# A nanobody against ribosomal protein uS19

Let's begin with a tyrosine. It sits on a helix of our target, the small ribosomal subunit protein uS19 from an unclassified member of the Mycoplasmatales, and is the only aromatic residue in a site of aliphatic, polar and charged side chains.

Here is the target: MSRSLKKELFINPKLKKKIDEYNKKIAELLKQGDEQKEIDKIYSNPIKVWSRSSTIYPEMIGFTIEIHKGKGFTKRQITQNMVGHKLGVFSPTRKTGKKGKAGTH

And here is the starting nanobody: QVQLQESGGGTVQPGGSLKLSCSAAPEYASSLIKMGWFRQAPGQEREFVAGIRMLKGITYYADSVKGRFTISRDNAMNAVYLQMNSVKAEDTAVYYCAALLLLPEGGRLKPKIYWGQGTQVTVSS

This is the structural model for those sequences.
Amino acid sequence: MSRSLKKELFINPKLKKKIDEYNKKIAELLKQGDEQKEIDKIYSNPIKVWSRSSTIYPEMIGFTIEIHKGKGFTKRQITQNMVGHKLGVFSPTRKTGKKGKAGTH
Amino acid sequence: QVQLQESGGGTVQPGGSLKLSCSAAPEYASSLIKMGWFRQAPGQEREFVAGIRMLKGITYYADSVKGRFTISRDNAMNAVYLQMNSVKAEDTAVYYCAALLLLPEGGRLKPKIYWGQGTQVTVSS
Repeated sequence: MSRSLKKELFINPKLKKKIDEYNKKIAELLKQGDEQKEIDKIYSNPIKVWSRSSTIYPEMIGFTIEIHKGKGFTKRQITQNMVGHKLGVFSPTRKTGKKGKAGTH
Repeated sequence: QVQLQESGGGTVQPGGSLKLSCSAAPEYASSLIKMGWFRQAPGQEREFVAGIRMLKGITYYADSVKGRFTISRDNAMNAVYLQMNSVKAEDTAVYYCAALLLLPEGGRLKPKIYWGQGTQVTVSS
């Protein structure tokens, strides 16, 4: 391997902090019992991420991520089959620059 | 329509030990995010006891049970266990298993909370 496996599993620190914070809030809500609506608000509250090189890890499942793509973001809910891939895989950077503002009919 | 199968309740002397079990059907393995235990004594509100993140095994405990109770998981069995040691009279309650799942609904995965039927734990001298 060209790099350490643990160092190749990069996760942006701000993203990791936000995920840990949200999982902690969910755990606190679960202690109160039937807080299903409030838990869903946390899962559906989008987290903007500029770091396309972050690896999706299991603790992210269910959260809504807005993944940067040059001009704008791609919004995705993390699912189990996305784990292990980099965020950027799910927010393709196609040629949108010249289309972005002039592509309207 | 997720059902949780609880077991292990009963009567135990103060200072004794008891192990509770709870499982979900295998078809929910990929949806199962967290499991835990709550308890409710007569005339009291339901209170959290312990919880575990099924994927990472991260555990959480109420202050009243820290150091005495241990929650653990068996992902192959979709199960969670509560090992209750050094039990006290205050631990007498109906213990409920709870699970947080993410299930498809309305075009996305949504959190759903399911509860077991409850199992009685009685600490008596």

Numbering runs sequentially along each chain, with no antibody scheme. Every structure and every effect on binding is computed, and none is measured. Substitutions are always in the nanobody, and each mutant is compared with the parent sequence, meaning the best design so far.

## The helical face around target L30

Relative to the parent sequence, S30D/L55V/L100H/I113P is predicted to weaken the association greatly. In the parent, binder L100 and I113 both rest on target L30, I113 makes a backbone hydrogen bond to target Q36, and L55 touches target P58. Histidine is more polar than leucine, and proline has no backbone NH to donate. Either could matter, but the mutant has no reliable pose to inspect.

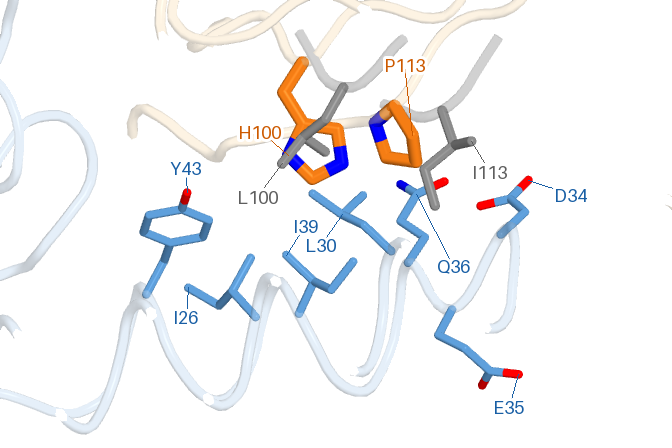
I113P and L100H near target L30, Q36 and I39, with old side chains in gray, new ones in orange and target residues in blue. These views use one predicted model apiece and draw its polar contacts as dashes; the text goes by what most predictions agree on, which may be fewer bonds.

The predicted affinity of S30A/K34R/L100R/R108I comes out far behind, again with no settled pose. Binder K34 and L100 had both leaned on target L30. Arginine at 100 brings charge to that greasy patch, while isoleucine at 108 cannot keep the salt bridge to target D40.

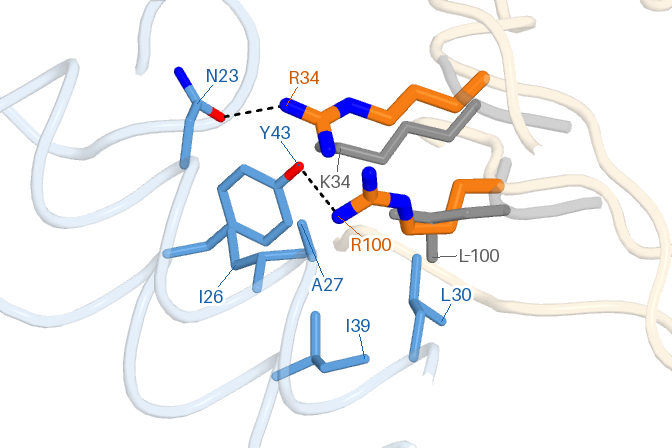
L100R and K34R near target I26, A27 and L30.

Y60E/L109S/P111D/I113V is predicted to bind much worse, and its position on the target is uncertain. Notice what the parent's P111 does: it nestles against target I39, D40 and our tyrosine, Y43. An aspartate there might repel D40. The other substitutions reduce the nonpolar surface available to target A27, Q77 and L30.

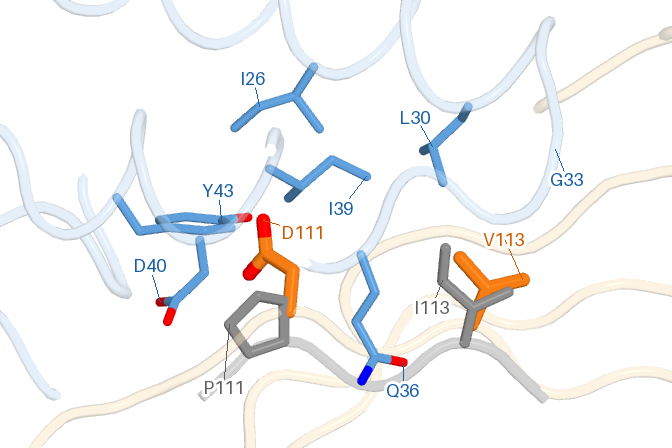
I113V and P111D near target L30, I39, D40 and Y43, with the mutant laid onto the parent's pose.

## CDR2 and the edge at target E59

R53Q/L101A/R108I is expected to loosen the association severely. Binder R53 and R108 lose their salt bridges to target E59 and D40, while position 101 has no steady contact before or after. The nanobody shifts: Q53 now lies on target P58, and the contacts of K34 with target L30 and Y60 with target A27 disappear. Perhaps giving up both bridges unseats it.

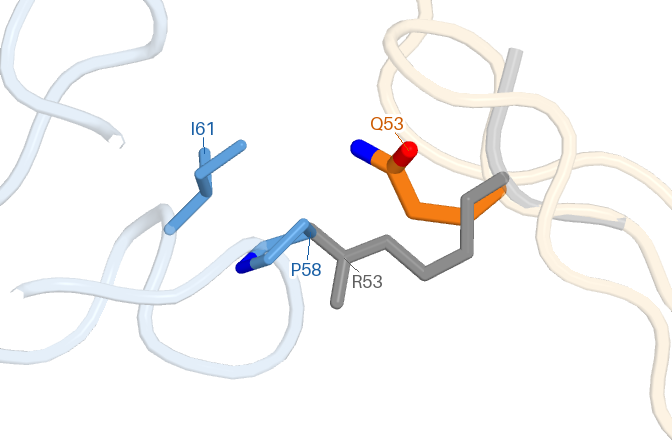
R53Q near target P58 and I61, with the parent laid onto the new pose.

For I33R/R53E/K56S/K112Y, the computed affinity comes out about even, so we keep the parent. Binder E53 loses the bridge to target E59 and only grazes target N23, which suggests that this bridge is dispensable. R33 settles against target I61, S56 still touches E59, and Y112 hardly reaches target Q36. Elsewhere, the backbone bond to Q36 passes from I113 to P111, and W115 lets go of target D34.

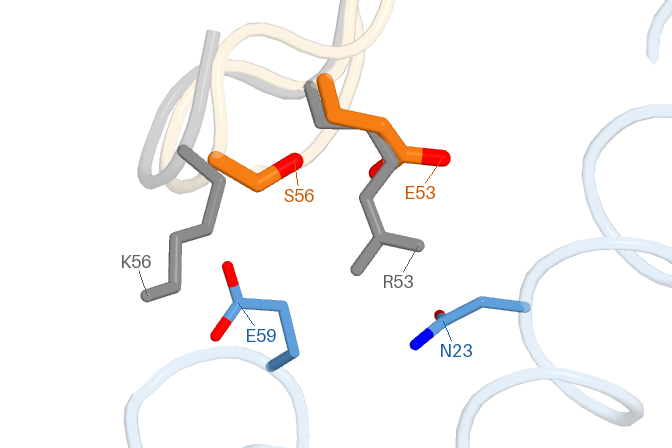
R53E and K56S near target N23 and E59.

## CDR3 against target Y43 and Q77

I33A/R53A/R108L/P111R is expected to bind far worse, with no dependable pose. The parent's bridges to target E59 and D40 are again impossible. In addition, a long, charged arginine replaces the compact proline beside target I39 and Y43, plausibly disturbing both the fit and the shape of CDR3.

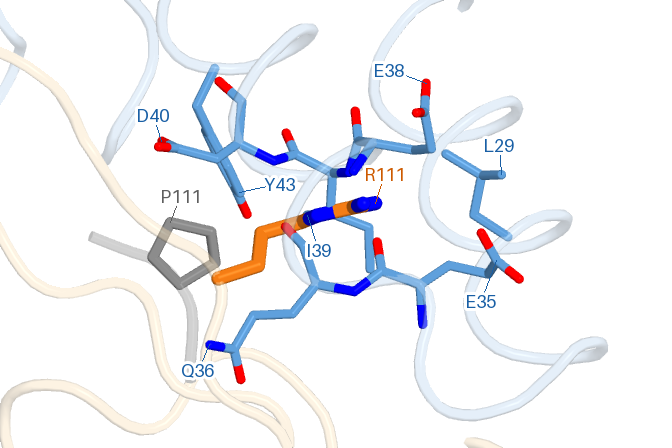
P111R near target I39, D40 and Y43, with the mutant laid onto the parent's pose.

Against the parent, S30F/L100Y/L109P sharply weakens the predicted association and leaves the pose unresolved. Binder S30 had only brushed target Q80. The likelier trouble is in CDR3, where tyrosine may crowd target L30 and proline may disrupt the backbone hydrogen bond from position 109 to target Q77.

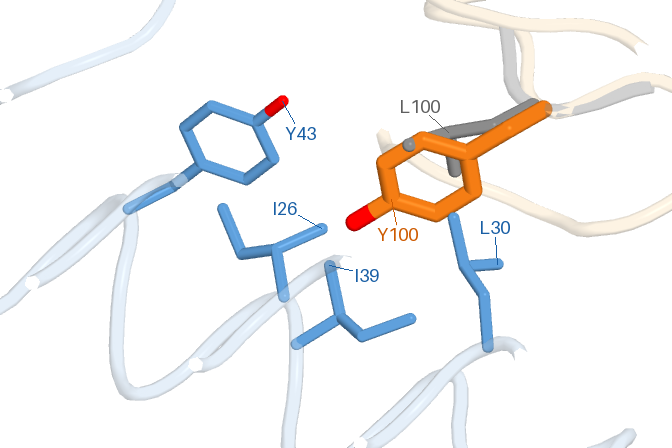
L100Y near target I26, L30, I39 and Y43, with the mutant laid onto the parent's pose.

The modelled affinity of Y60I/L109N/K112L falls well behind, and no clear pose emerges. Binder Y60 had covered target A27, L109 had lain along target Q77, and K112 had scarcely met target Q36. Asparagine can still offer its backbone, so the side-chain packing at 109 or 60 may matter in its own right.

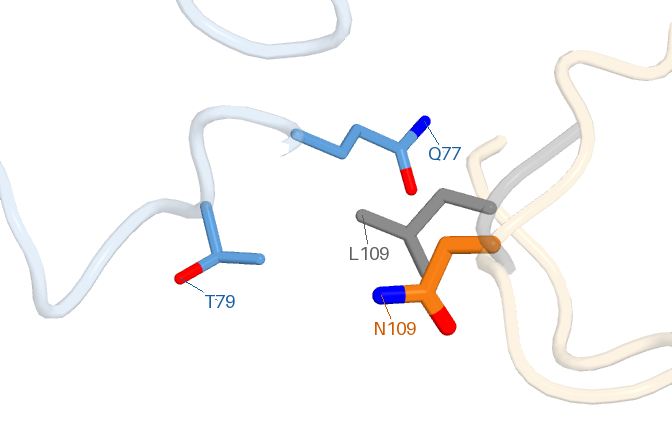
L109N near target Q77 and T79.

S30D/L100R/L102R is predicted to bind much more weakly. In the parent, binder L100 covers target L30, and L102 sits against target Y43 and I61. Burying arginines on such nonpolar surfaces should be costly, though without a credible pose that remains an inference.

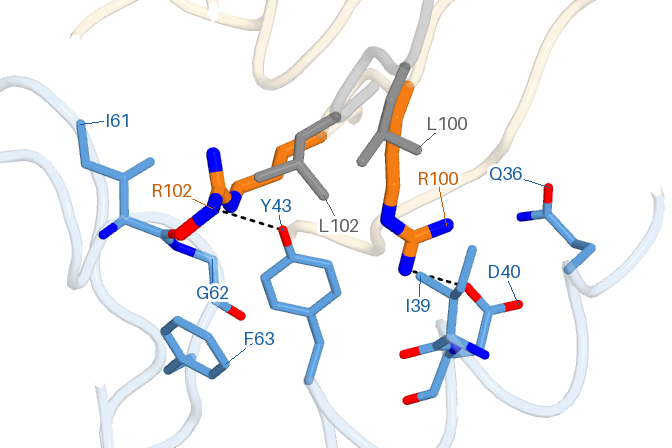
L100R and L102R near target I39, Y43 and I61.

With I33V/P111R/K112N/I113D, the predicted association drops steeply, and the nanobody finds no convincing position. Binder I33 and K112 had been at the margin of the interface. P111 and I113 had been central, and their replacements would bring charges to target I39, Y43 and L30.

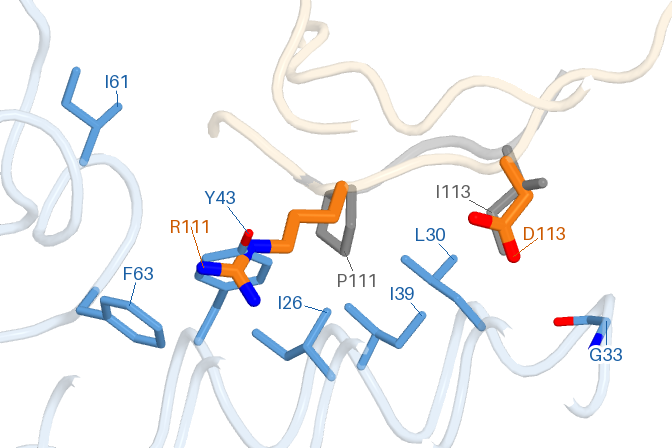
P111R and I113D near target L30, I39 and Y43, with the mutant laid onto the parent's pose.

The expected affinity of L100F/L109G/P111L trails far behind, also without a trustworthy pose. Here the residues that faced target L30 and Y43 stay hydrophobic but grow, so shape may count as much as greasiness. However, glycine also removes the side chain that met target Q77, and we cannot separate these effects.

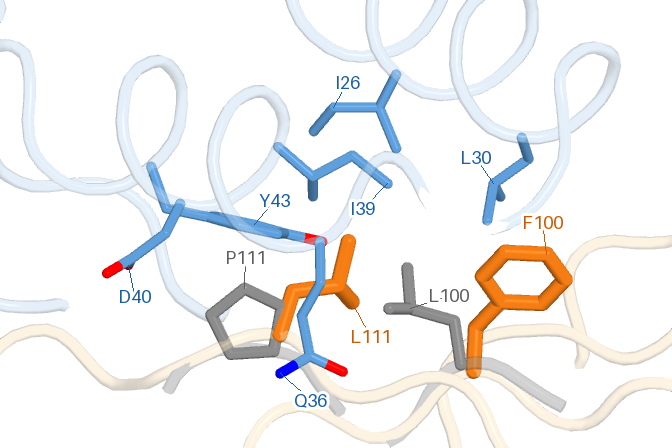
P111L and L100F near target L30, I39 and Y43, with the mutant laid onto the parent's pose.

## The rim from target N23 to I61, and the helices beside it

K34H/G107N/K112Y is predicted to bind better, and it becomes the parent sequence. Binder H34 keeps lysine's contact with target L30 and adds target A27; a compact, mostly neutral ring may suit this nonpolar face. Y112 now rests on target Q36, while position 107 still has no steady partner. L100 also reaches target I39, although W115 stops packing against target D34. No substitution gets sole credit, and remember that K112Y already appeared in a mutant that came out even.

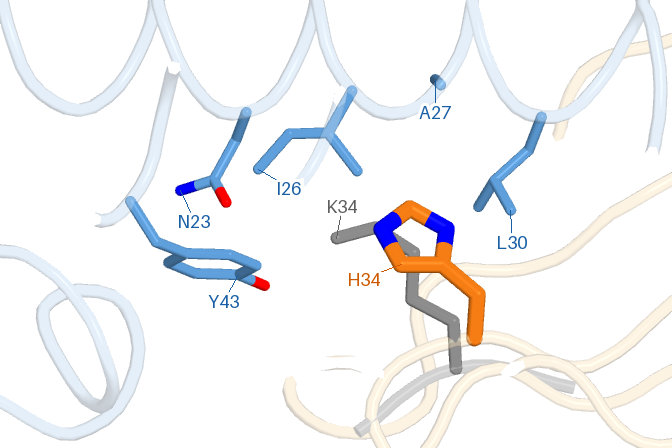
K34H near target I26, A27 and L30.

Relative to this new parent, S30H/L100Y/P111E/Y112D is predicted to weaken the association drastically, leaving no reliable pose. Tyrosine must fit where binder L100 touched target L30 and I39. The new acids replace residues that lay on target Q36, I39 and Y43, and may be repelled by target D40.

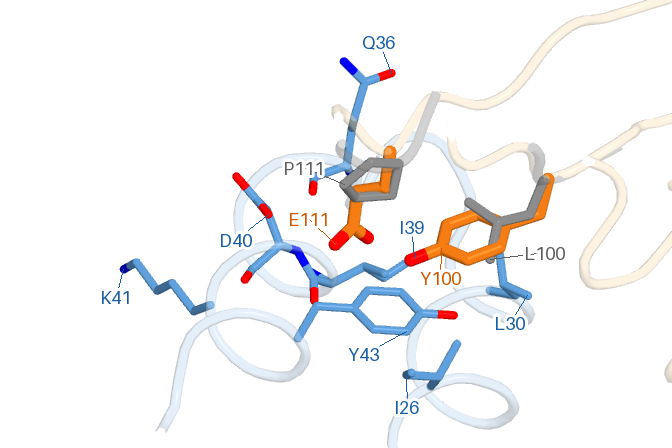
P111E and L100Y near target L30, I39, D40 and Y43, with the mutant laid onto the parent's pose.

The computed affinity of I33R/H34R/R53Q/Y112K is roughly level, and the parent stays. Binder R34 hydrogen-bonds to target N23 and lies along I26 and L30. Q53 gives up the bridge to target E59, but K56 forms one. R33 and K112 make only glancing contact, L100 leaves target I39, and framework R46 loses a salt bridge to target D34. Gains and losses seem to cancel.

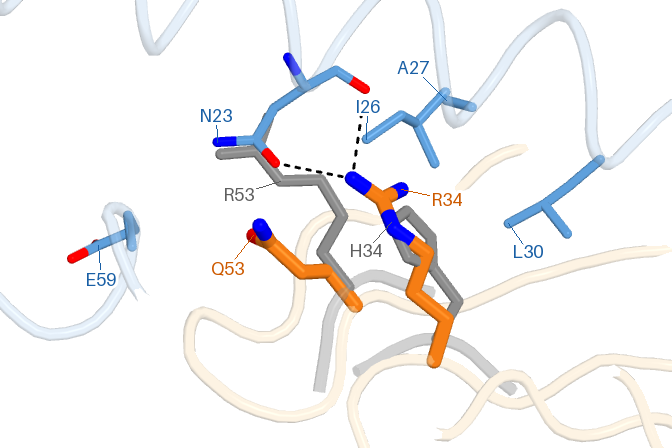
H34R and R53Q near target N23, I26, L30 and E59.

S30V/L100Q/L102S/Y112L is expected to bind far worse, and its pose is undetermined. Polar residues replace the leucines that covered target L30, I39, Y43 and I61, and the ring on target Q36 goes too. Glutamine and serine are uncharged, so losing nonpolar packing may be damaging enough.

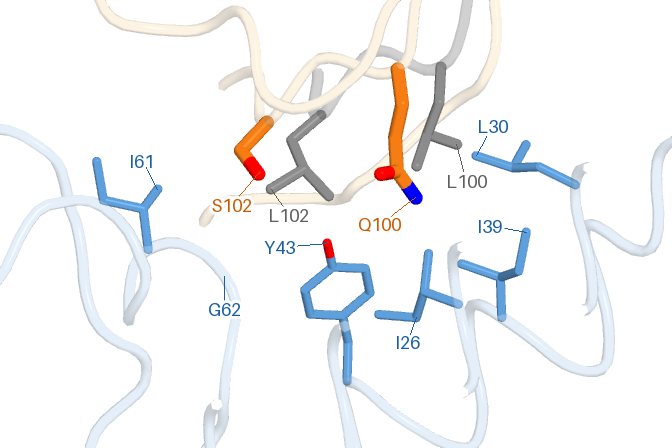
L100Q and L102S near target L30, I39, Y43 and I61.

I33R/R53Q/L55S/K56S strengthens the predicted association, and we carry it forward. Binder R33, where isoleucine only grazed target Y43, hydrogen-bonds to the backbone of target P58 and lies against I61. Q53 keeps target N23 but drops the bridge to E59. That glutamate instead gains hydrogen bonds from S55, which still touches P58, and from the backbone of S56. Removing K56 also ends a close approach between its positive charge and that of target K16. Elsewhere, S30 meets target Q80 and H34 leaves target A27.

Small polar residues appear to suit this edge. Only L55S is new to us, but the combination is new too, so the gain belongs to the set.

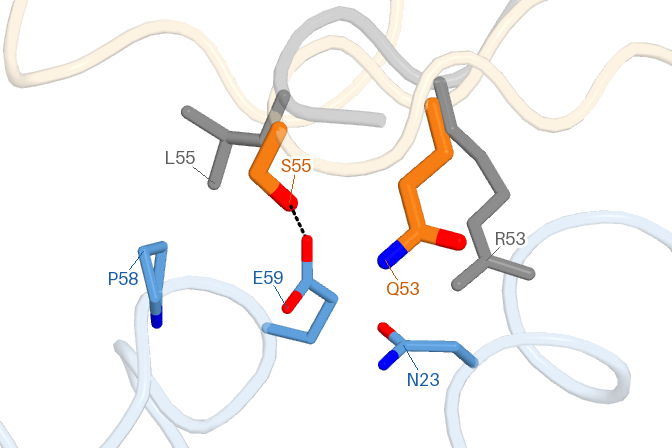
L55S and R53Q near target N23, P58 and E59.

## What this target wants

That mutant is the best design overall. It combines K34H/G107N/K112Y with I33R/R53Q/L55S/K56S, has a confidently modelled interface, and is predicted to bind far better than the start.

Here is its sequence: QVQLQESGGGTVQPGGSLKLSCSAAPEYASSLRHMGWFRQAPGQEREFVAGIQMSSGITYYADSVKGRFTISRDNAMNAVYLQMNSVKAEDTAVYYCAALLLLPEGNRLKPYIYWGQGTQVTVSS

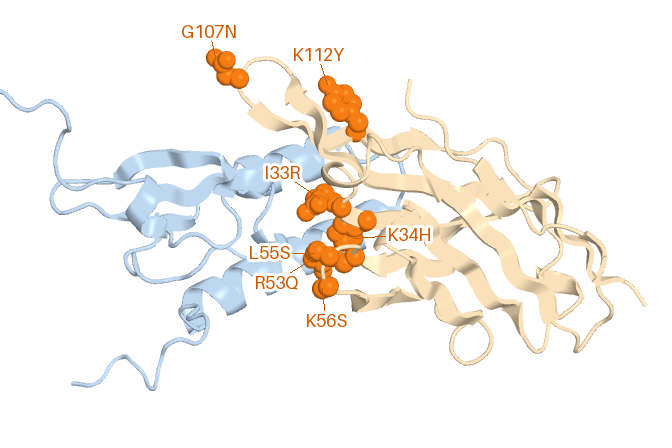
The whole final complex, with the target in pale blue, the binder in pale orange and side chains that differ from the start as orange spheres.

The predictions favor a close-fitting, nonpolar CDR3: L100, L102, P111 and I113 over target L30, I39, Y43 and I61. Around it they favor keeping L109 along target Q77, R108 paired with target D40, and Y60 on target A27 and K31. Every mutant that altered any of these binder residues fares far worse in the models, although none was changed alone. Framework F38 and F48 on target K31, and R46 and W115 at target D34, also contribute contacts but were never varied.

The room for change is at the rim. There the predictions favor, in combination, arginine at 33 reaching the backbone of target P58, histidine at 34 against target I26 and L30, glutamine at 53 beside target N23, and serines at 55 and 56 hydrogen-bonding to target E59, which seems not to need a salt bridge. They argue against bringing charge, polar groups or extra bulk into the nonpolar center, and against prolines where the binder's backbone bonds to target Q36 and Q77.